Substitutions in an antibody Fv against ribosomal protein uS10

The target was small ribosomal subunit protein uS10 from Verrucomicrobiota incertae sedis.

Target sequence: MENSNLSKLKNKIRIILRSYHYKNIIEAVNNIMSIAFKTGSVFKGPVPLPVIKKKFAVNRSPHSDKESMDIFEIRIYKRLLDIIQPSPSTVDELKKLNLSSGVDINIII

Starting Fv, with heavy (H:) and light (L:) chains each numbered sequentially: VH: EVQLVQSGAEVKKPGESLNISCKASGYSFTLPLIAWVRQLPGKGLEWMGIIHLDDSTTRYSPSFQGQVTISADKSISTAYLQWRSLKASDSAVYYCARIEVPYAGLGLWGRGTLVTVSS VL: QSVLTQPPSVSGAPGQRVTISCAGSSSNIGAGFDVYWYQQLPGTAPKLLIYGNNRRPSGVPDRFSGSKSGTSASLAITGLQAEDEADYYCQSFDGKQKTYGVFGTGTKVTVL

Folding the sequences together gives this model.
């Protein structure tokens, strides 16, 4: 009885991906969606979330007379993906995939 | 530029076999999932099945389970739809379509392959 | 096999608003899966019109809008134009059949 209700409450897994590298995050999305397909689950999204841009200025040294600065920009890409009606094998496979470096994975149940 | 290139129209007789193809070409970051969709003359779209090009995992709609074979050749990014023995009721247009990020819907479609089965 | 039910046809005069319903079930739309809409002009392949229930791909005019509620979805076309005369299909996923996709029965839009 409680198991049936808990199963209904866990009908969706939300996955938030972040990475400095666009190709890496797209690859991670593809891998997650492939896992969902392989294990008989279906996905919603992916939704590209707003890119986080960080800028900083660096003076040149040792001869920086500081009238000259370099402006650098770092971008953080984000994706939101839901897996609808995940199976136990979907969860198991997702845990194995979370070893990918350079992509931060946050799973919300 | 990404395209799905389908093999040409076919005119066949009942009982003959057929293999039609769908080649994904061009640059792509999208999912390697190819769906096959049938459209009978004057009728709507029917989902036949879907295949993952990399590992050939395939899901068939119940109406098409055992009626056709969906397969893939990863080395040339090609999906296939195969009949062992055609029936006149198989006369239709067959589309391949690909699930695309960010849509996760069928965002890329082939032009279709017309299959005509008659005596 | 599971199917999403659409009216066979709808019609409207140029400039009018038409809506197309897409009735699903608890195993597809009611399970929280997204709804997609496709436009098929005569003699051509279908084209993705709406994804994610209510989002438009680049190049699709904003007179096309989608919505989802409960086990059903709807496509609205405002400012109806002659070029909108086509067949329209909804599509979702079905968790019960594990086929990943299920299409609607299709709706012919006629511009009077």
């Amino acid at each position: 009885m409680e198991n049936s209700n808990l199963s209904k409450l866990k009908n969706k897994i939300r996955i938030i991906l972040r990475s400095y590298h666009y190709k890496n995050i797209i690859e991670a999305v593809n891998n997650i969606m492939s896992i969902a397909f392989k294990t008989g689950s279906v996905f919603k999204g992916p939704v590209p979330l707003p890119v986080i841009k960080k800028k900083f200025a660096v003076n040149r040294s040792p001869h920086s007379d500081k009238e000259s600065m370099d402006i650098f920009e770092i971008r953080i890409y984000k994706r939101l993906l839901d897996i609808i009606q995940p199976s136990p094998s979907t969860v198991d496979e997702l845990k194995k995939l979370n070893l990918s470096s350079g992509v931060d994975i946050n799973i919300i149940i | 530029e990404v395209q799905l290139v389908q093999s040409g129209a076919e005119v066949k007789k009942p009982g003959e076999s057929l293999n039609i193809s769908c080649k994904a070409s061009g640059y792509s970051f999208t999912l390697p999932l190819i769906a096959w969709v049938r459209q009978l003359p004057g009728k709507g779209l029917e989902w036949m099945g879907i295949i993952h090009l990399d590992d050939s995992t395939t899901r068939y709609s119940p109406s098409f389970q055992g009626q056709v074979t969906i397969s893939a050749d990863k080395s040339i990014s090609t999906a296939y739809l195969q009949w062992r023995s055609l029936k006149a009721s198989d006369s239709a247009v067959y589309y391949c379509a690909r699930i695309e990020v960010p849509y996760a819907g069928l965002g890329l479609w082939g032009r279709g392959t017309l299959v005509t089965v008659s005596s | 096999q599971s199917v999403l039910t659409q009216p066979p046809s709808v019609s409207g005069a140029p400039g009018q608003r038409v809506t197309i319903s897409c009735a699903g079930s608890s195993s597809n739309i009611g399970a929280g899966f997204d709804v997609y809409w496709y436009q098929q002009l005569p003699g051509t392949a279908p084209k993705l019109l709406i994804y994610g229930n209510n989002r438009r791909p680049s190049g699709v005019p904003d007179r096309f809008s989608g919505s989802k509620s409960g086990t059903s979805a709807s496509l609205a076309i405002t400012g109806l134009q002659a070029e909108d005369e086509a067949d329209y299909y909804c599509q979702s996923f079905d968790g019960k059949q594990k086929t990943y996709g299920v299409f609607g029965t299709g709706t012919k839009v006629t511009v009077l």

All structures and effects described here came from computation, and none was measured experimentally.

1. We began with I to F at position H:50, and this mutant was predicted to bind more tightly than the starting design. Both side chains, in CDR-H2, packed against F37 on a target helix, but a ring probably offered that aromatic residue a better partner. Nearby, H:R59 gained contact with target G40 and L:F93 with target F43, while H:V101 lost target M33. The mutant became the baseline.

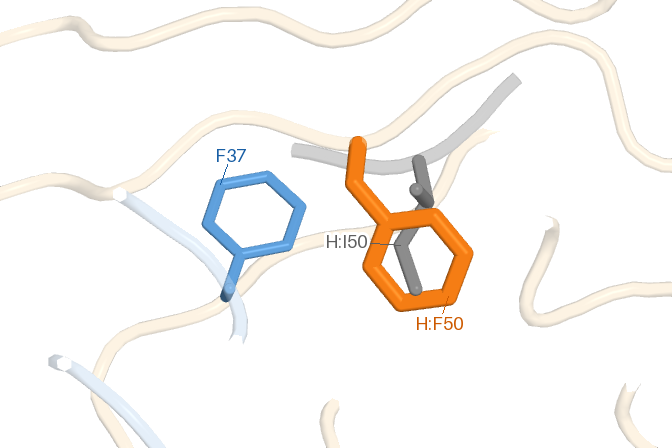
I to F at H:50 beside target F37, with the old side chain gray, the new one orange and target residues blue. Each close-up shows one of several predicted models, with close polar atoms joined by dashes; the text goes by what most predictions agree on, which may be fewer bonds.

2. Between the baseline and Y to F at position L:36, neither was the better predicted binder. The CDR-L1 tyrosine had only grazed target G45, and phenylalanine made no lasting contact, so the hydroxyl seemed dispensable. We kept the baseline.

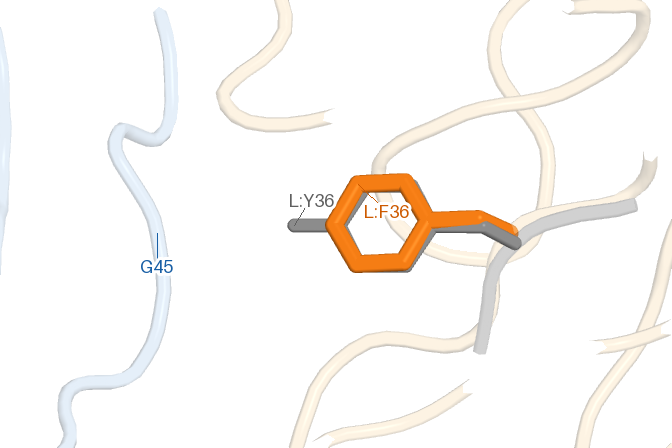
Y to F at L:36, with target G45.

3. Relative to the baseline, A to L at position H:104 greatly weakened the predicted association. The alanine, in CDR-H3, had rested against P46 in a target loop, whereas the mutant could not be placed reliably on the target. Perhaps there was no room for a branched side chain.

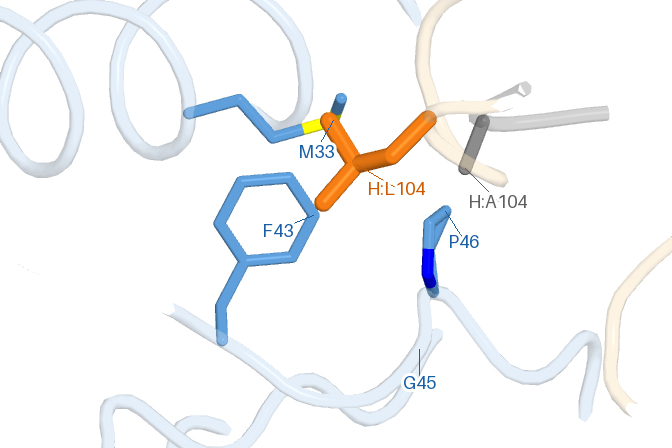
A to L at H:104, laid onto the baseline pose, with target M33, F43, G45 and P46.

4. Carrying A to R at position H:104, the binder formed a far weaker modelled interaction than the baseline. Again no dependable binding arrangement emerged. Arginine is flexible, but it brought both bulk and charge to a small nonpolar contact with target P46.

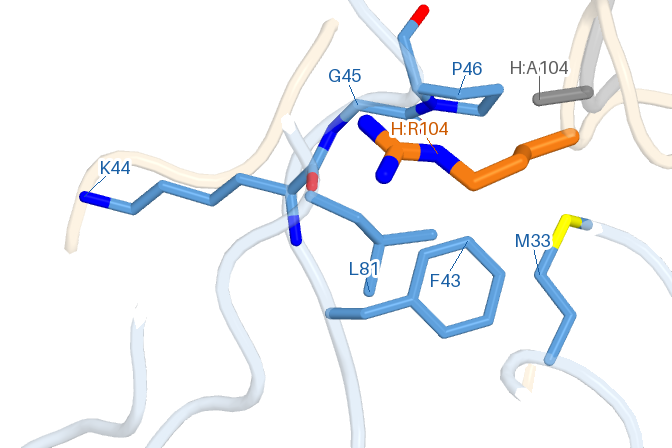
A to R at H:104, laid onto the baseline pose, with target M33, F43, K44, G45, P46 and L81.

5. For D to E at position L:94, the computed verdict was an impaired binder. The CDR-L3 aspartate had brushed target V42, and glutamate held no stable contact. L:F93 and L:T99 picked up target F37, but L:F33 lost target I84 and L:R55 lost target P48. With the charge unchanged, the extra length may have disturbed the loop.

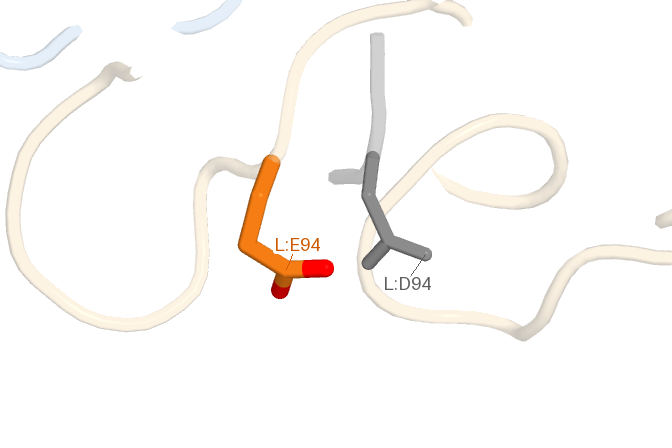
D to E at L:94, with no target residue near enough to draw.

6. The mutant with G to F at position L:32 was predicted to bind much less tightly than the baseline. This CDR-L1 glycine had lain at the edge of target K44, and with phenylalanine the complex became uncertain. The ring may have been too large, or the loop may have needed glycine's backbone freedom.

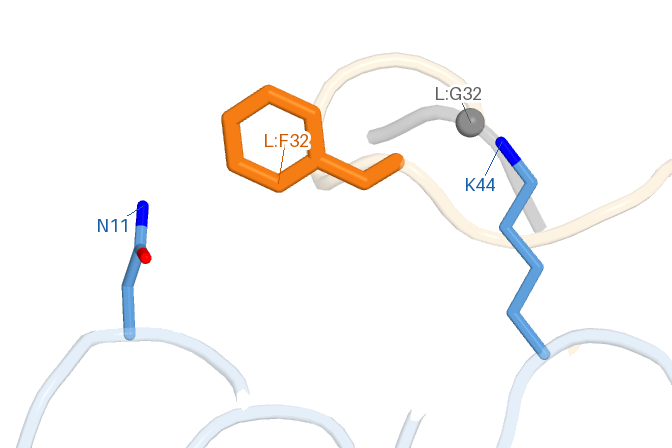
G to F at L:32, with target N11 and K44.

7. Between the baseline and A to E at position H:104, the baseline was by far the better predicted binder. Glutamate gave no trustworthy complex in place of alanine's packing on target P46. Nonpolar, positive and negative replacements had now fared alike, pointing to size as the likely constraint.

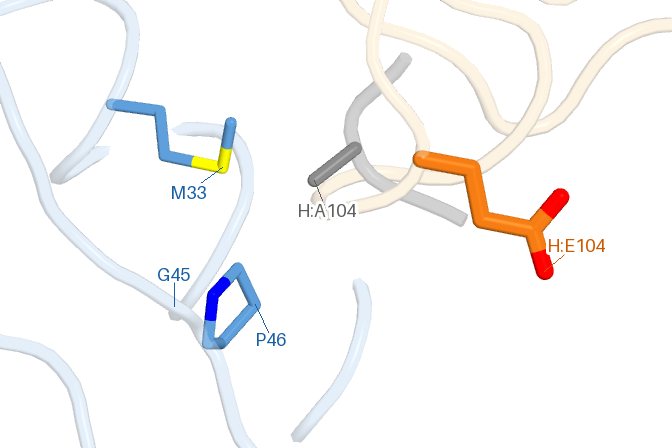
A to E at H:104, with target M33, G45 and P46.

8. Against the baseline, P to R at position H:32 sharply weakened the computed association. The proline had only skimmed target N30 and S34, yet the mutant had no reliable placement. Proline restricts the backbone and may have shaped CDR-H1, or arginine may have crowded the target helix.

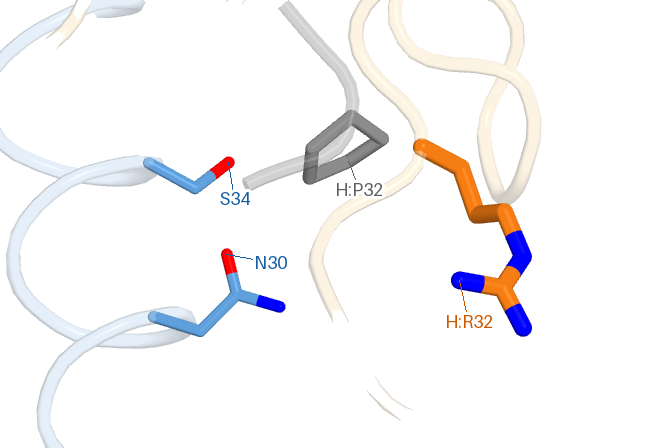
P to R at H:32, with target N30 and S34.

9. Carrying F to I at position H:50 and Y to M at position L:100, the binder formed a weaker predicted interaction than the baseline. H:I50 still touched target F37. In CDR-L3, the tyrosine had packed on target F37, V42 and F43 and hydrogen-bonded to the backbone of target S41, and methionine kept none of this. That loss looked costly, but the mutant also undid an earlier gain, so the effects could not be separated.

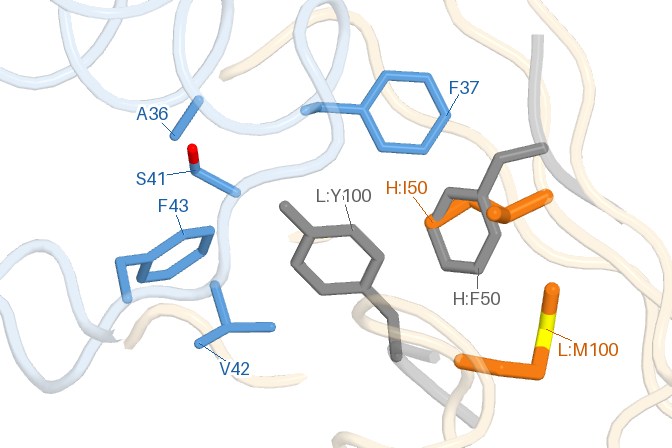
Y to M at L:100 and F to I at H:50, with target A36, F37, S41, V42 and F43.

10. For K to I at position L:96, the predicted verdict was an improved binder. The CDR-L3 lysine had no regular partner, whereas isoleucine packed against N5, L6 and L9 on the target's N-terminal helix. A nonpolar side chain plausibly suited those leucines better than a charged one. H:V101 regained target M33, although L:K98 lost a hydrogen bond to the backbone of target Q85. This became the baseline.

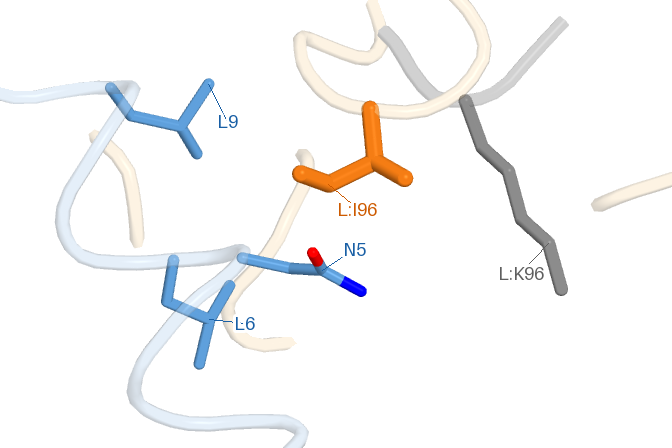
K to I at L:96, with target N5, L6 and L9.

11. The mutant with L to Y at position H:33 and I to E at position H:99 was expected to bind far less tightly than the baseline. Both original residues had packed against target F37, and the mutant yielded no credible complex. Tyrosine's bulk, glutamate's charge beside a nonpolar ring, or both could have been responsible.

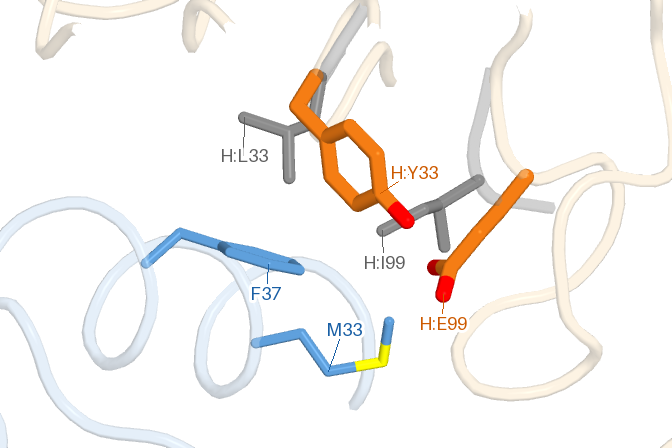
I to E at H:99 and L to Y at H:33, laid onto the baseline pose, with target M33 and F37.

12. Between the baseline and Y to N at position H:103, the prediction favored neither. The CDR-H3 tyrosine had no persistent contact, and asparagine just reached target P46. H:R59 gained a hydrogen bond to the backbone of target K38, while L:D34 lost one to that of target G45. The ring appeared unnecessary, and the baseline stayed.

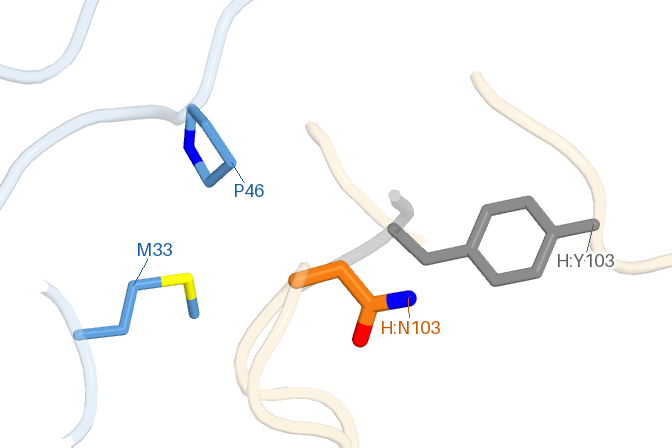
Y to N at H:103, with target M33 and P46.

13. Relative to the baseline, D to Y at position L:94 greatly weakened the modelled association. Tyrosine lost aspartate's light touch on target V42, and the binder shifted, losing H:V101's packing on target M33 and the backbone hydrogen bond between L:A31 and target K44. New contacts elsewhere did not compensate. As with glutamate, the result suggested that the short aspartate supported the loop's shape.

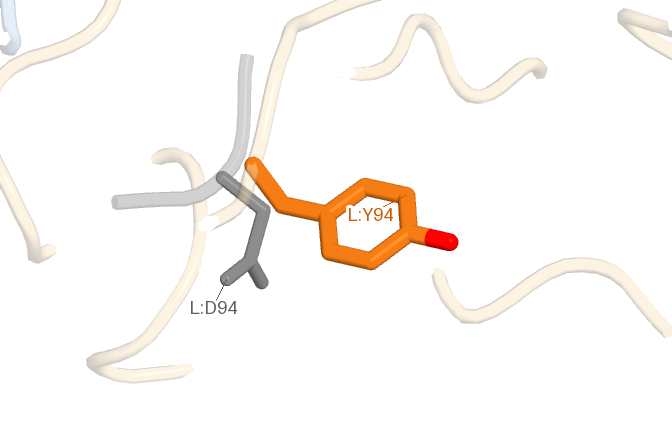
D to Y at L:94, with the old binder laid onto the new pose and no target residue within drawing range.

14. Carrying L to Y at position H:31 and Y to N at position H:103, the binder formed a stronger predicted interaction than the baseline. The CDR-H1 leucine had packed on target N30, M33, S34 and F37, yet tyrosine merely grazed target I26, and H:N103 barely reached target P46. H:F29 gained target E27, and H:H52 and H:T57 gained target F37, while H:I99 lost it. The H:103 substitution alone had been neutral, which implicated H:Y31, by itself or in combination, although its own contacts did not explain the gain. Both substitutions entered the baseline.

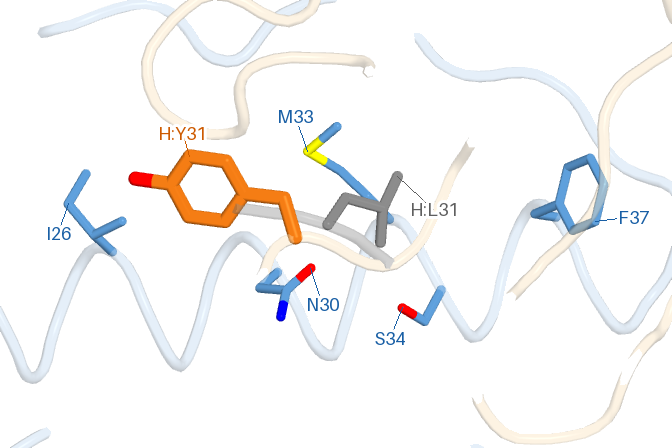
L to Y at H:31, with target I26, N30, M33, S34 and F37.

15. For N to Y at position H:103 with Y to F at position L:100, the computed verdict was an impaired binder. Either residue at H:103 only brushed target P46. L:F100 preserved the ring's packing but lost the hydrogen bonds to the backbone of target F37 and S41, and H:H52 lost its bond to target S34. The missing hydroxyl was the likelier cause, since the exchange at H:103 had been neutral earlier, but it was never tested alone.

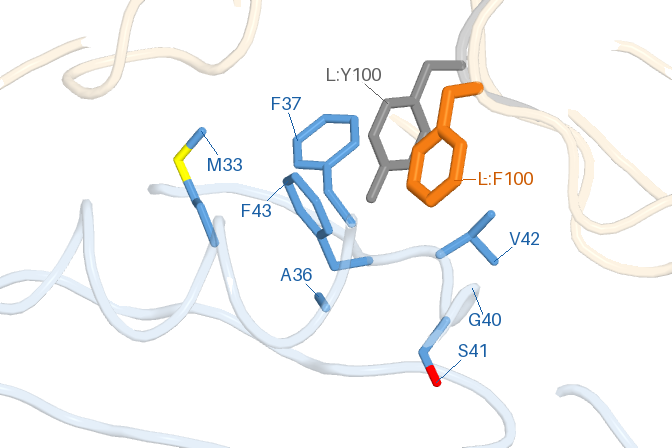
Y to F at L:100, with target M33, A36, F37, G40, S41, V42 and F43.

16. The mutant with F to D at position L:33 was predicted to bind much less tightly than the baseline. The CDR-L1 ring had lain against target V42, F43, K44 and I84, and with aspartate no convincing complex remained. A short, charged side chain presumably could not cover this largely nonpolar patch, even with a lysine nearby.

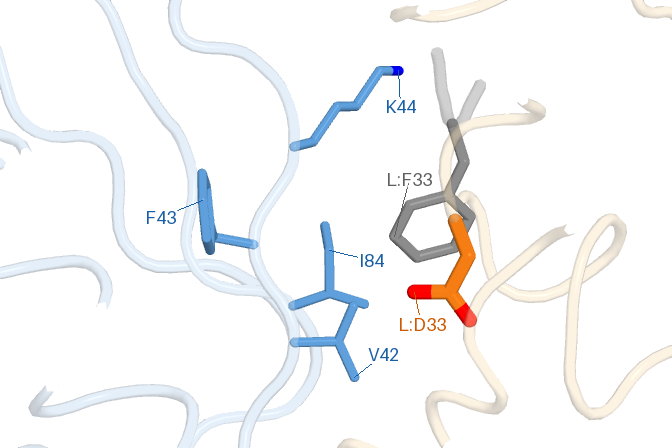
F to D at L:33, with target V42, F43, K44 and I84.

The best design overall was mutant 14, carrying H:Y31, H:F50, H:N103 and L:I96. It had a confidently modelled interface and was predicted to bind far better than the starting design.

Final sequence: VH: EVQLVQSGAEVKKPGESLNISCKASGYSFTYPLIAWVRQLPGKGLEWMGFIHLDDSTTRYSPSFQGQVTISADKSISTAYLQWRSLKASDSAVYYCARIEVPNAGLGLWGRGTLVTVSS VL: QSVLTQPPSVSGAPGQRVTISCAGSSSNIGAGFDVYWYQQLPGTAPKLLIYGNNRRPSGVPDRFSGSKSGTSASLAITGLQAEDEADYYCQSFDGIQKTYGVFGTGTKVTVL

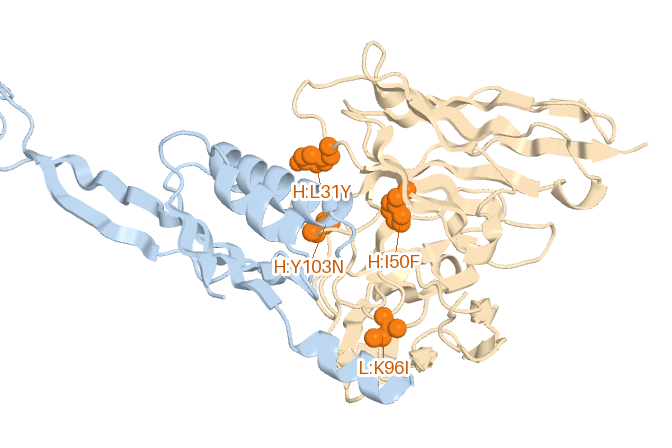
The whole final complex, with the target pale blue, the binder pale orange and side chains that differ from the start as orange spheres.

So what did this target want? The predictions favored enclosing target F37 with nonpolar and aromatic side chains, notably H:L33, H:F50 and L:Y100, whose hydroxyl could also reach the target backbone. They favored a ring at L:33 over target V42, F43 and I84, and a nonpolar residue at L:96 against target L6 and L9. In the final model, H:F29 and H:V101 covered the target helix around I26, while polar contacts came from H:H52 to target S34, H:D55 to target K38 and H:R59 to the target backbone.

H:103 and L:36 tolerated the substitutions tried, and tyrosine at H:31 accompanied a gain despite little direct contact. The predictions argued against enlarging H:A104, L:G32 or L:D94, against arginine in place of H:P32, and against putting charge into the nonpolar contacts. Even residues that scarcely reached the target could be hard to replace, perhaps because they held the binding loops in shape.